Redesigning a nanobody against a PqqD family protein

The starting design is a 120-residue nanobody that lays its CDR3 loop across a strand and the neighbouring helices of a PqqD family protein from a Calditrichota bacterium. Every structure and outcome here is computed, and none comes from measurement.

Target sequence: MHYNLDRLKNFVISDTGFIFDPSTGEILNTNEVGCDILRCLQEGITDIDDIKQRILEKYDVDERTADKDIREFIPVLINLGLISMEDS

Starting binder: QVQLQESGGGLVQAGGSLRLSCAASGSLSLFDYPDWDRQAPGKQRELVATISSGGSTEYADSVKGRFTISRDNAKNTVYLQMNSLKPEDTAVYYCNAEIVVGRGNYLEYWGQGTQVTVSS

Co-folded model of the target and the binder:
């Protein structure tokens, strides 16, 4: 699965969960886990196992919980148009 | 993309009325219920009013009986009717939309806010 990440590339993501998209002027907020998922994607890390390892290193959650959180978050980002699927 | 735009703020005498509007564009129909929040200078942001998909409303105790939230789904717009305004209602009013993503994760879109100033 390939994603177009161009929009996220320019997001300003604060330490407190504040997010600004300068291309659209949209202002968002999310929790700490959401921020770390977005930062992974911003760095080009799209493999769910790689994102999961980042989450497990930082948070006291089990592996199944981290996996579910990521798998639920990605489709929401696609539905909102923050990332998109590429046809390779 | 999703954008929330507040309008209708201004300067009003105590006892007066204002009607705030929050116009939504883009994919906002995917969100749960829009909320109205406010933030006075030097204070924390507080929830003012919510409306459910079934039309049930909830209000902060400080505004009950004076403020009414409503929506027009055809226009993707949420309104806050503010009556019997008091100087204590002076704040920036925000419209917010939230998507809950699983357990404790969320995305929240913020409007830029509209200033309401109530003079004594």
């Amino acid at each position: 699965m390939h994603y177009n990440l161009d929009r996220l590339k320019n997001f300003v993501i604060s330490d407190t969960g504040f997010i600004f998209d300068p291309s659209t002027g949209e202002i968002l907020n999310t929790n700490e886990v959401g921020c770390d998922i977005l930062r992974c994607l911003q760095e080009g890390i799209t493999d769910i196992d790689d994102i999961k390892q980042r989450i497990l290193e930082k948070y006291d959650v089990d592996e199944r919980t981290a996996d579910k959180d990521i798998r639920e978050f990605i489709p929401v980002l696609i539905n909102l148009g923050l990332i998109s699927m590429e046809d390779s | 993309q999703v954008q929330l735009q507040e309008s209708g703020g201004g300067l009003v005498q105590a006892g007066g009325s204002l009607r705030l509007s929050c116009a939504a564009s883009g994919s906002l129909s995917l969100f749960d219920y829009p909320d109205w929040d406010r933030q006075a200078p030097g204070k924390q942001r507080e929830l003012v009013a919510t409306i459910s998909s079934g039309g049930s409303t909830e209000y902060a105790d400080s505004v009950k009986g004076r403020f009414t939230i409503s929506r027009d789904n055809a226009k993707n717009t949420v309104y806050l009717q503010m009556n019997s305004l008091k100087p204590e209602d002076t704040a920036v009013y925000y419209c917010n939309a939230e998507i809950v993503v699983g357990r404790g994760n969320y995305l929240e879109y913020w409007g830029q806010g509209t200033q309401v100033t109530v003079s004594s």

Numbering runs sequentially along each chain, without an antibody scheme. Residues belong to the binder unless marked as the target's.

E108 and W110 pair backbone to backbone with target N29 and I27, while Y106 lies along target N29, T30 and N31. F31, I99, V101, L107 and Y109 share a hydrophobic surface made of target L28, F73, V76 and L80. N105 hydrogen bonds to target N31 and D69, and R103 sits near target K68, another positive charge. Each design is compared with the baseline, the best design so far.

1. Q: Is V101A+N105L+L107V worth synthesizing if my goal is tighter binding? A: No, it is predicted to bind worse. In the baseline, V101 and L107 both rest on target F73, and N105 bonds to target N31 and D69. The design shortens both hydrophobic side chains and removes the bonding amide. It finds no reliable placement, so the loss cannot be traced to one substitution.

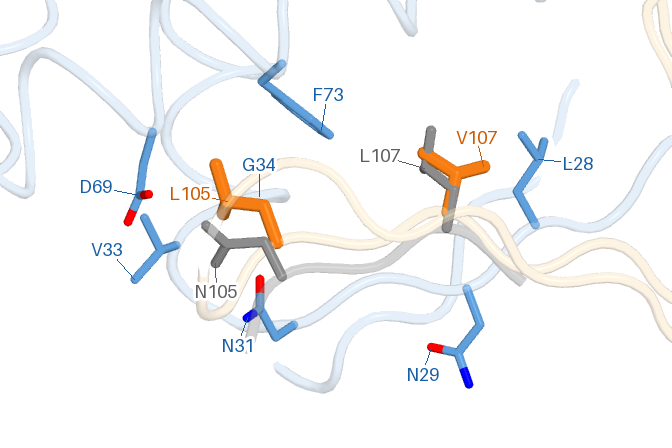
N105L and L107V near target N31, D69 and F73, with old side chains gray, new ones orange and target residues blue. Only one of the repeated predictions is pictured each time, with dashes for its possible hydrogen bonds; some don't hold up in repeat predictions, and the text doesn't count them.

2. Q: Which label fits S27K+G102S+L107V: beneficial, detrimental or neutral? A: Detrimental, by prediction. S27 and G102 only graze target N79 and E72, respectively, whereas L107 sits against target F73. Shortening the leucine or losing glycine's flexibility could matter, but the new binding mode is too uncertain to tell.

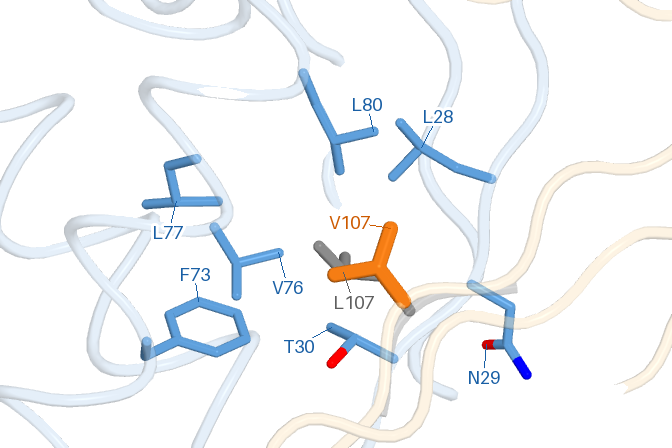
L107V among target L28, F73, V76 and L80.

3. Q: Is V101A+L107V neutral as far as binding goes? A: No, it is predicted to be strongly detrimental, with no settled position on the target. Trimming two side chains around target F73 without adding anything may leave that surface poorly covered. Design 1 differs only by N105L and loses less, hinting that this leucine compensates in part.

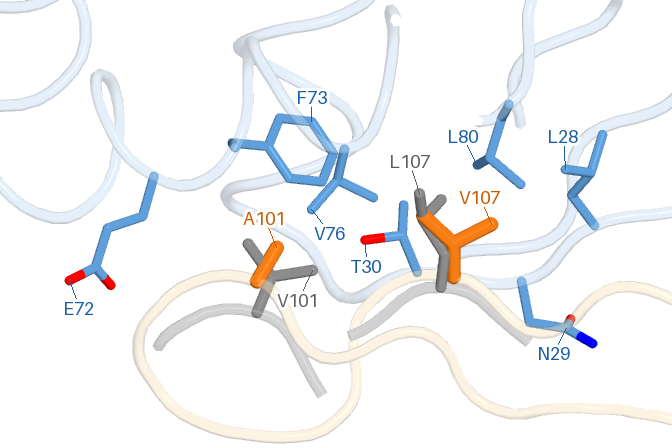
L107V and V101A beside target E72, F73, V76 and L80.

4. Q: Could you say whether L28I+V101A+G104H is favourable for binding? A: Yes, it is predicted to be favourable, and it becomes the baseline. Where G104 only brushed target N31, H104 makes a backbone hydrogen bond to it, and also lies against and bonds to target D69. A101 keeps target F73 and V76 but gives up E72, and binder position 28 makes no lasting contact either way. Histidine can donate a hydrogen bond to a carboxylate, which plausibly offsets N105 losing its own bond to target D69, though the histidine is not tested alone.

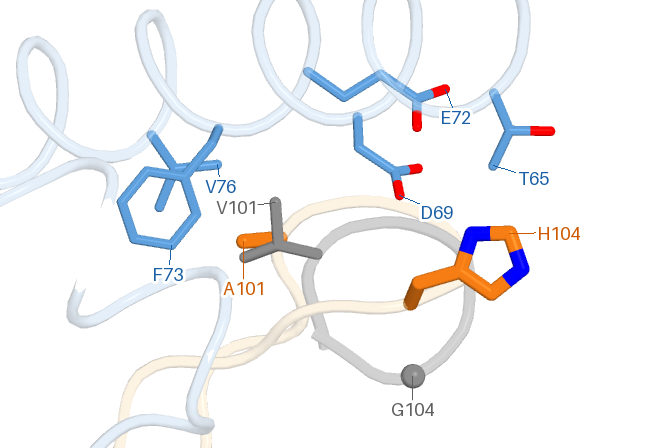
V101A and G104H with target D69, E72, F73 and V76.

5. Q: Does Y106N+E108D+Y109F merit synthesis as a tighter binder? A: No, it is expected to bind far worse and has no dependable pose. In the baseline, Y106 covers target T30 and N31, E108 pairs with target N29, and Y109 leans on target L28 and L80. Two of the substitutions look conservative, but altering all three may unsettle the segment that follows the target's strand.

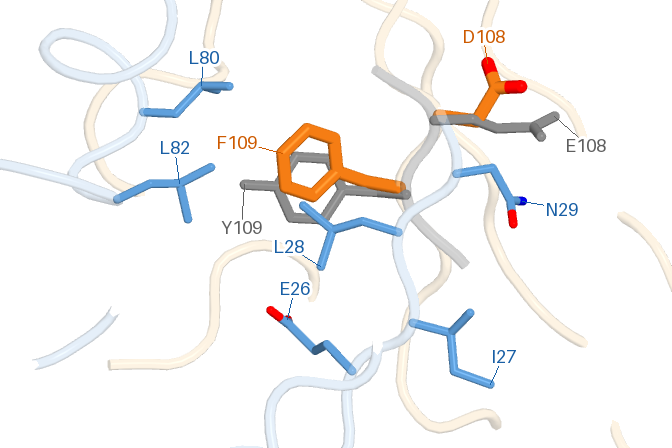
Y109F and E108D near target L28, N29 and L80.

6. Q: Is A101V+N105L+E108Q beneficial, detrimental or neutral? A: Its computed effect is detrimental. V101 regains target E72, and Q108 preserves the backbone pairing with target N29. L105 trades a hydrogen bond to target N31 for packing against target V33, I37, D69 and F73. Y106 loses its backbone bond to target N31, but other contacts appear, so the contacts do not readily explain the decline.

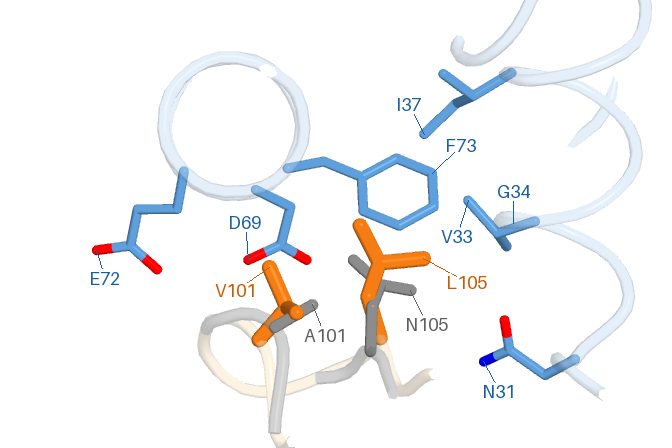
N105L and A101V by target V33, I37, E72 and F73.

7. Q: Does H104E+N105D+Y109V leave binding unchanged? A: No, the prediction is much worse, and no clear complex forms. H104 bonds to target D69 and N105 to target N31, so two carboxylates here would probably be repelled by that aspartate. Valine also has less reach than Y109 for covering target L28 and L80.

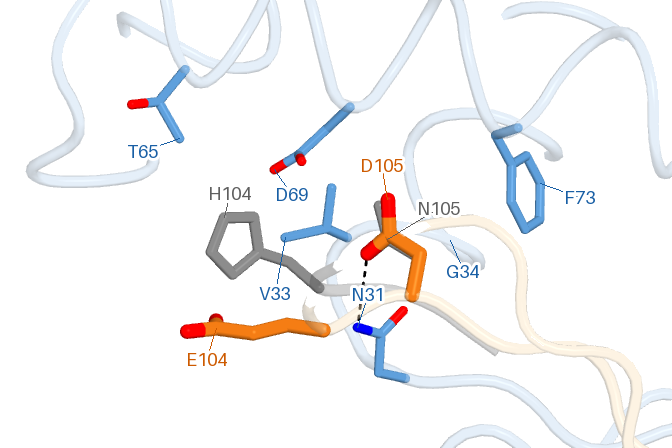
N105D and H104E near target N31, T65 and D69.

8. Q: Would you call H104Y+Y106Q+E108R a favourable change? A: No, it is modelled as unfavourable. Y104 reaches target V33, V61 and T65, but now bonds to target D69 through its backbone. Q106 keeps a backbone bond to target T30 without the ring's packing, and R108 still pairs with target N29. A101 leaves target F73 and V76, suggesting that the new contacts come at the expense of the loop's fit elsewhere.

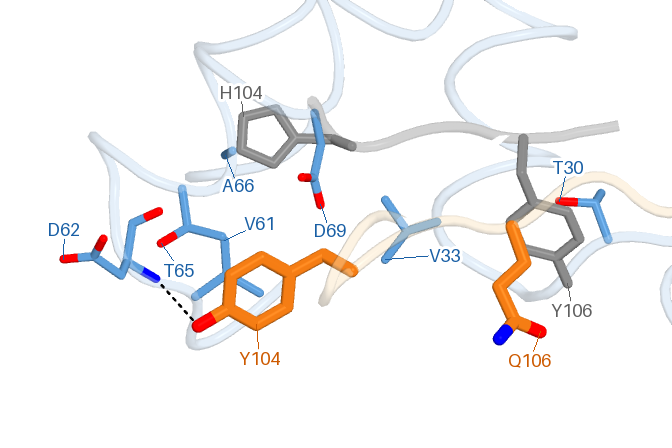
H104Y and Y106Q near target T30, V61, T65 and D69, with the old binder laid onto the new pose.

9. Q: For tighter binding, is N105Y+Y106M+Y109T worth making? A: No, predicted binding falls sharply, leaving no trustworthy placement. Tyrosine may be too bulky for the space N105 occupies by target N31 and F73. The design also removes the rings that cover target T30 and N31 and target L28 and L80, an equally plausible cause.

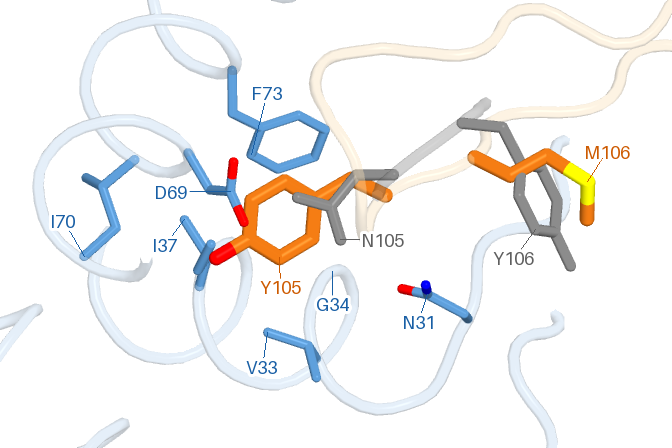
N105Y and Y106M beside target N31, V33, I37 and F73.

10. Q: How should V100A+Y106K+Y109A be labelled: beneficial, detrimental or neutral? A: Strongly detrimental in the prediction, with the pose unresolved. V100 scarcely meets target V76, so suspicion falls on the two tyrosines. Flexible lysine is a poor imitation of a flat ring on target T30 and N31, and alanine is unlikely to span target L28 and L80.

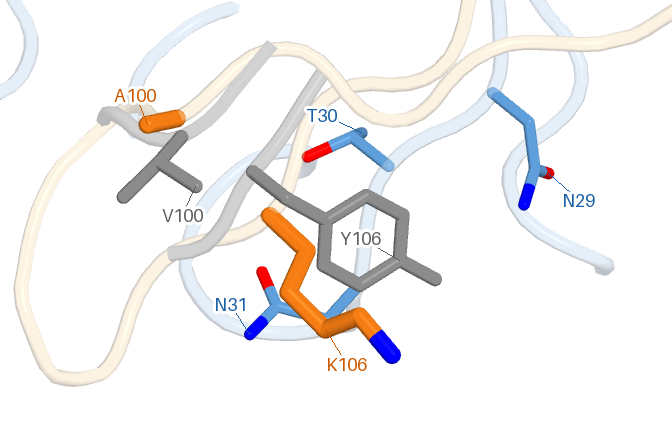
Y106K and V100A with target N29, T30 and N31.

11. Q: Is G102D+N105S+E108F a neutral change? A: No, it is computed to be far worse and cannot be placed reliably. G102 lies at the edge of target E72, where aspartate could bring repulsion. Serine may fall short of the bond N105 makes to target N31. E108 pairs with target N29 through its backbone, so that contact says little about phenylalanine's effect.

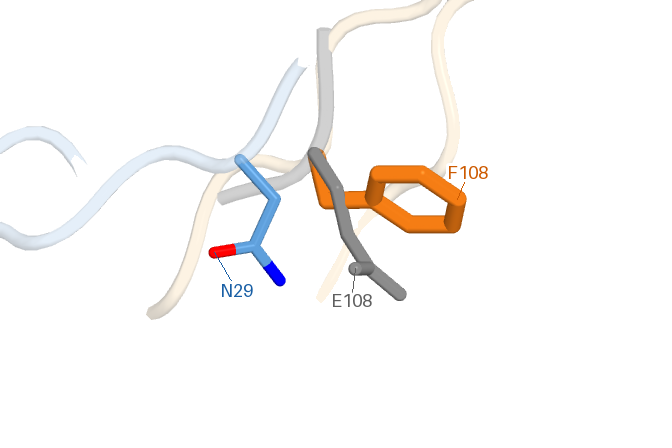
E108F next to target N29.

12. Q: May I ask whether L107K+E108L favours binding? A: No, it is predicted to be very unfavourable, with no convincing pose. L107 rests on target F73, and burying a charged lysine in this hydrophobic area would probably be costly. The neighbouring substitution, at the position paired with target N29, may contribute too.

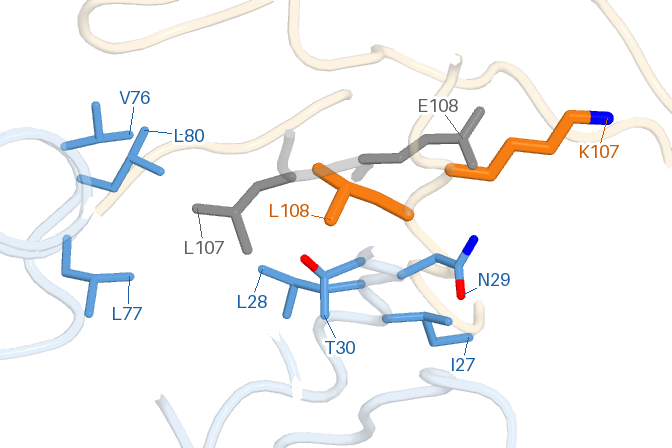
L107K and E108L near target L28, N29 and L80, with the variant laid onto the earlier design's pose.

13. Q: Should I synthesize V100L+H104I to get tighter binding? A: No, it is expected to bind much worse, and its placement is uncertain. Isoleucine cannot reproduce the side-chain hydrogen bond from H104 to target D69. That is a likely cost, although enlarging V100, which only skims target V76, could also distort the loop.

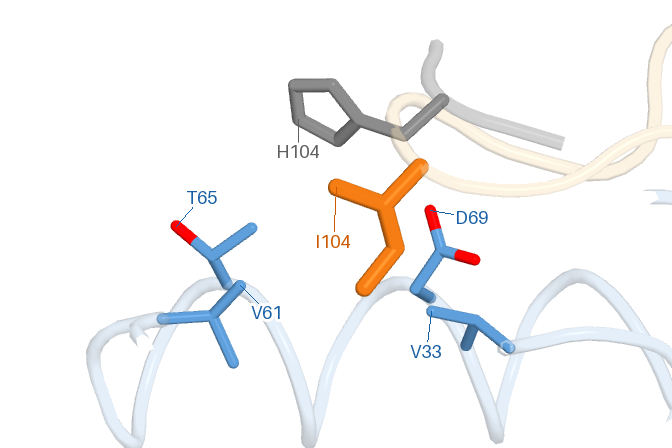
H104I among target V33, V61, T65 and D69.

14. Q: Beneficial, detrimental or neutral: which describes I99R+H104R+Y106Q? A: Detrimental by a large predicted margin, without a well-defined complex. The design puts a charge where I99 meets target L80 and takes the Y106 ring off target T30 and N31. R104 could in principle pair with target D69, but any such attraction fails to rescue the combination.

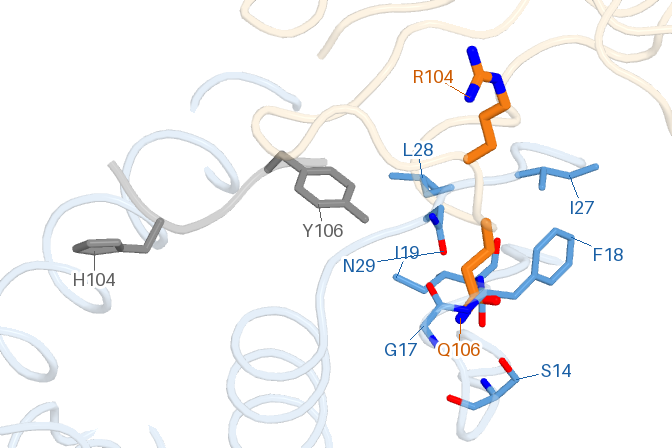
H104R and Y106Q with target F18, I27 and N29, the variant laid onto the earlier design's pose.

15. Q: Is E98R+N105L+L107V neutral for binding? A: No, it is predicted to be beneficial and is carried forward as the baseline. L105 gives up the hydrogen bond to target N31 and nestles against target V33, I37, D69 and F73, a largely hydrophobic pocket. V107 keeps target F73 and adds L28 and L80. Position 98 has no steady contact before or after, while G102 gains a backbone bond to target E72 and R103 no longer crowds target K68. Both N105L and L107V appear in earlier losing designs, so their value seems to depend on the surrounding residues.

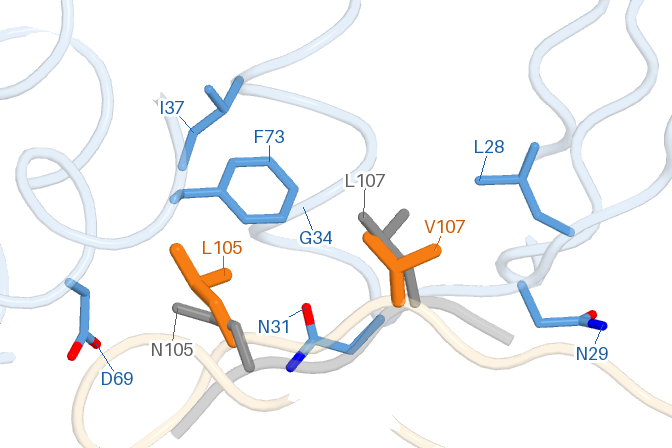
N105L and L107V with target L28, I37, D69 and F73.

16. Q: Could you tell me whether P34L+V100T is favourable? A: Yes, the prediction is favourable, and both substitutions join the baseline. Binder position 34 has no lasting target contact, and T100, like the valine, just grazes target V76. Elsewhere, V2 regains a backbone bond to target E26 and F31 settles on target L80. Direct contacts at the substituted positions do not explain the gain, which may come through loop shape.

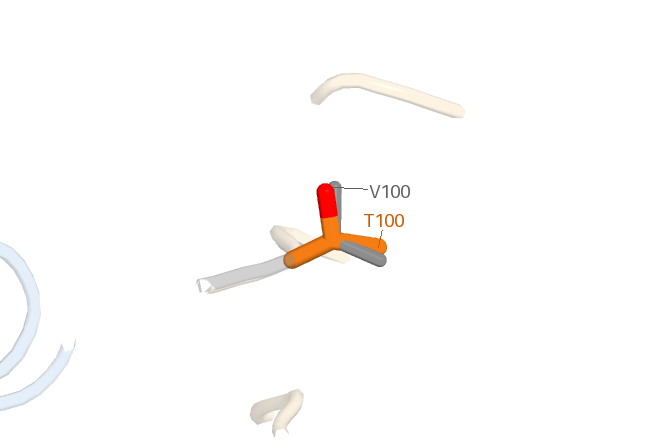
V100T, with no target residue close enough to draw.

17. Q: Is R103K+L105H+E108D worth synthesizing for higher affinity? A: No, its predicted binding is far worse. K103 loses the arginine's contacts with target T65 and D69 and only brushes target E72. H105 bonds to target N31 and D69 but no longer reaches target I37. D108 adds a bond to target N29, while G102 loses its bond to target E72. The new hydrogen bonds apparently do not repay the lost contacts, perhaps because polar groups must shed water to form them.

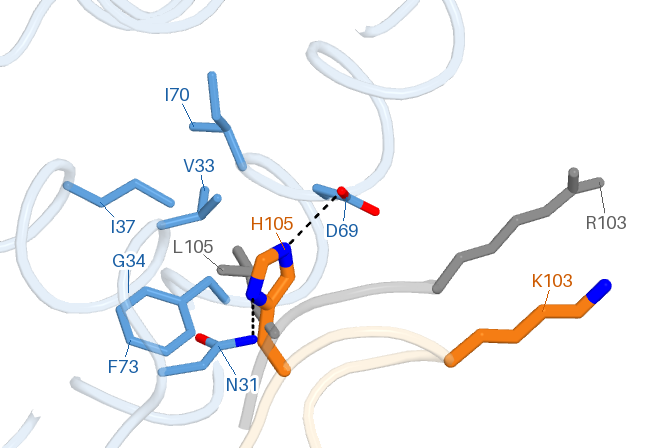
L105H and R103K near target N31, I37, D69 and F73.

18. Q: Which label suits A101V+L105N+E108Q: beneficial, detrimental or neutral? A: Detrimental, as modelled. V101 adds target V76, and Q108 keeps the backbone pairing with target N29 but not the packing. N105 recovers its bond to target N31 while withdrawing from target V33, I37 and D69. G102 and R103 also lose their backbone bonds to target E72 and D69, suggesting a looser fit along that helix.

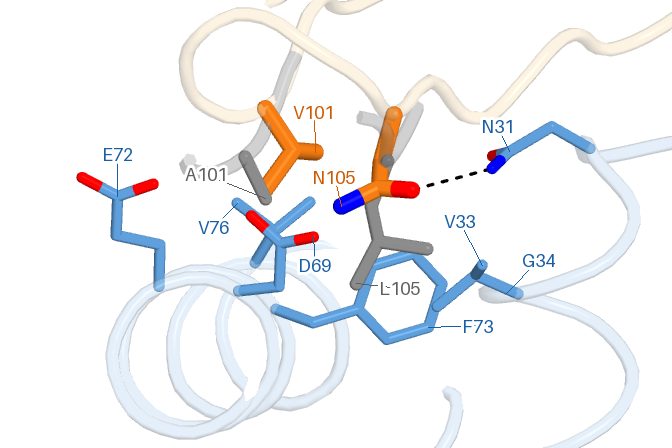
L105N and A101V beside target N31, D69, F73 and V76.

The best overall is design 16, which carries L28I+P34L+E98R+V100T+V101A+G104H+N105L+L107V. It is predicted to bind far better than the start, with a confidently modelled interface.

Final binder: QVQLQESGGGLVQAGGSLRLSCAASGSISLFDYLDWDRQAPGKQRELVATISSGGSTEYADSVKGRFTISRDNAKNTVYLQMNSLKPEDTAVYYCNARITAGRHLYVEYWGQGTQVTVSS

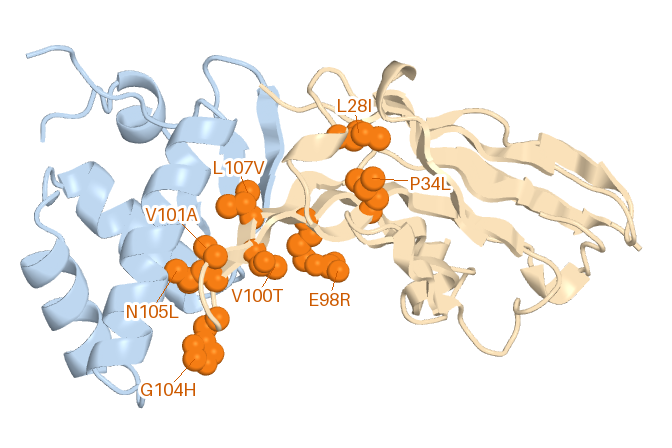
The whole final complex, with the target pale blue, the binder pale orange and side chains that differ from the start as orange spheres.

The predictions favour a CDR3 that follows the target's strand while covering the hydrophobic face beside it. Along the strand, they favour Y106 over target T30 and N31, E108 paired with target N29, and Y109 across target E26, I27, L28 and L80. Every design replacing one of these fares worse, though always alongside other substitutions.

Against the helices, the preferred combination is a small A101 by target E72 and F73, H104 bonding to target D69, L105 in the pocket of target V33, I37 and F73, and V107 between target L28, F73 and L80. G102 and R103 add backbone bonds, while I99 and F31 cover target V76 and L80. These residues are best kept as a set, since A101, L105 and V107 each also occur in losing designs.

The predictions argue against acidic side chains near target D69 and E72, charges on the hydrophobic face, removing the tyrosines, and trimming around target F73 without compensating changes.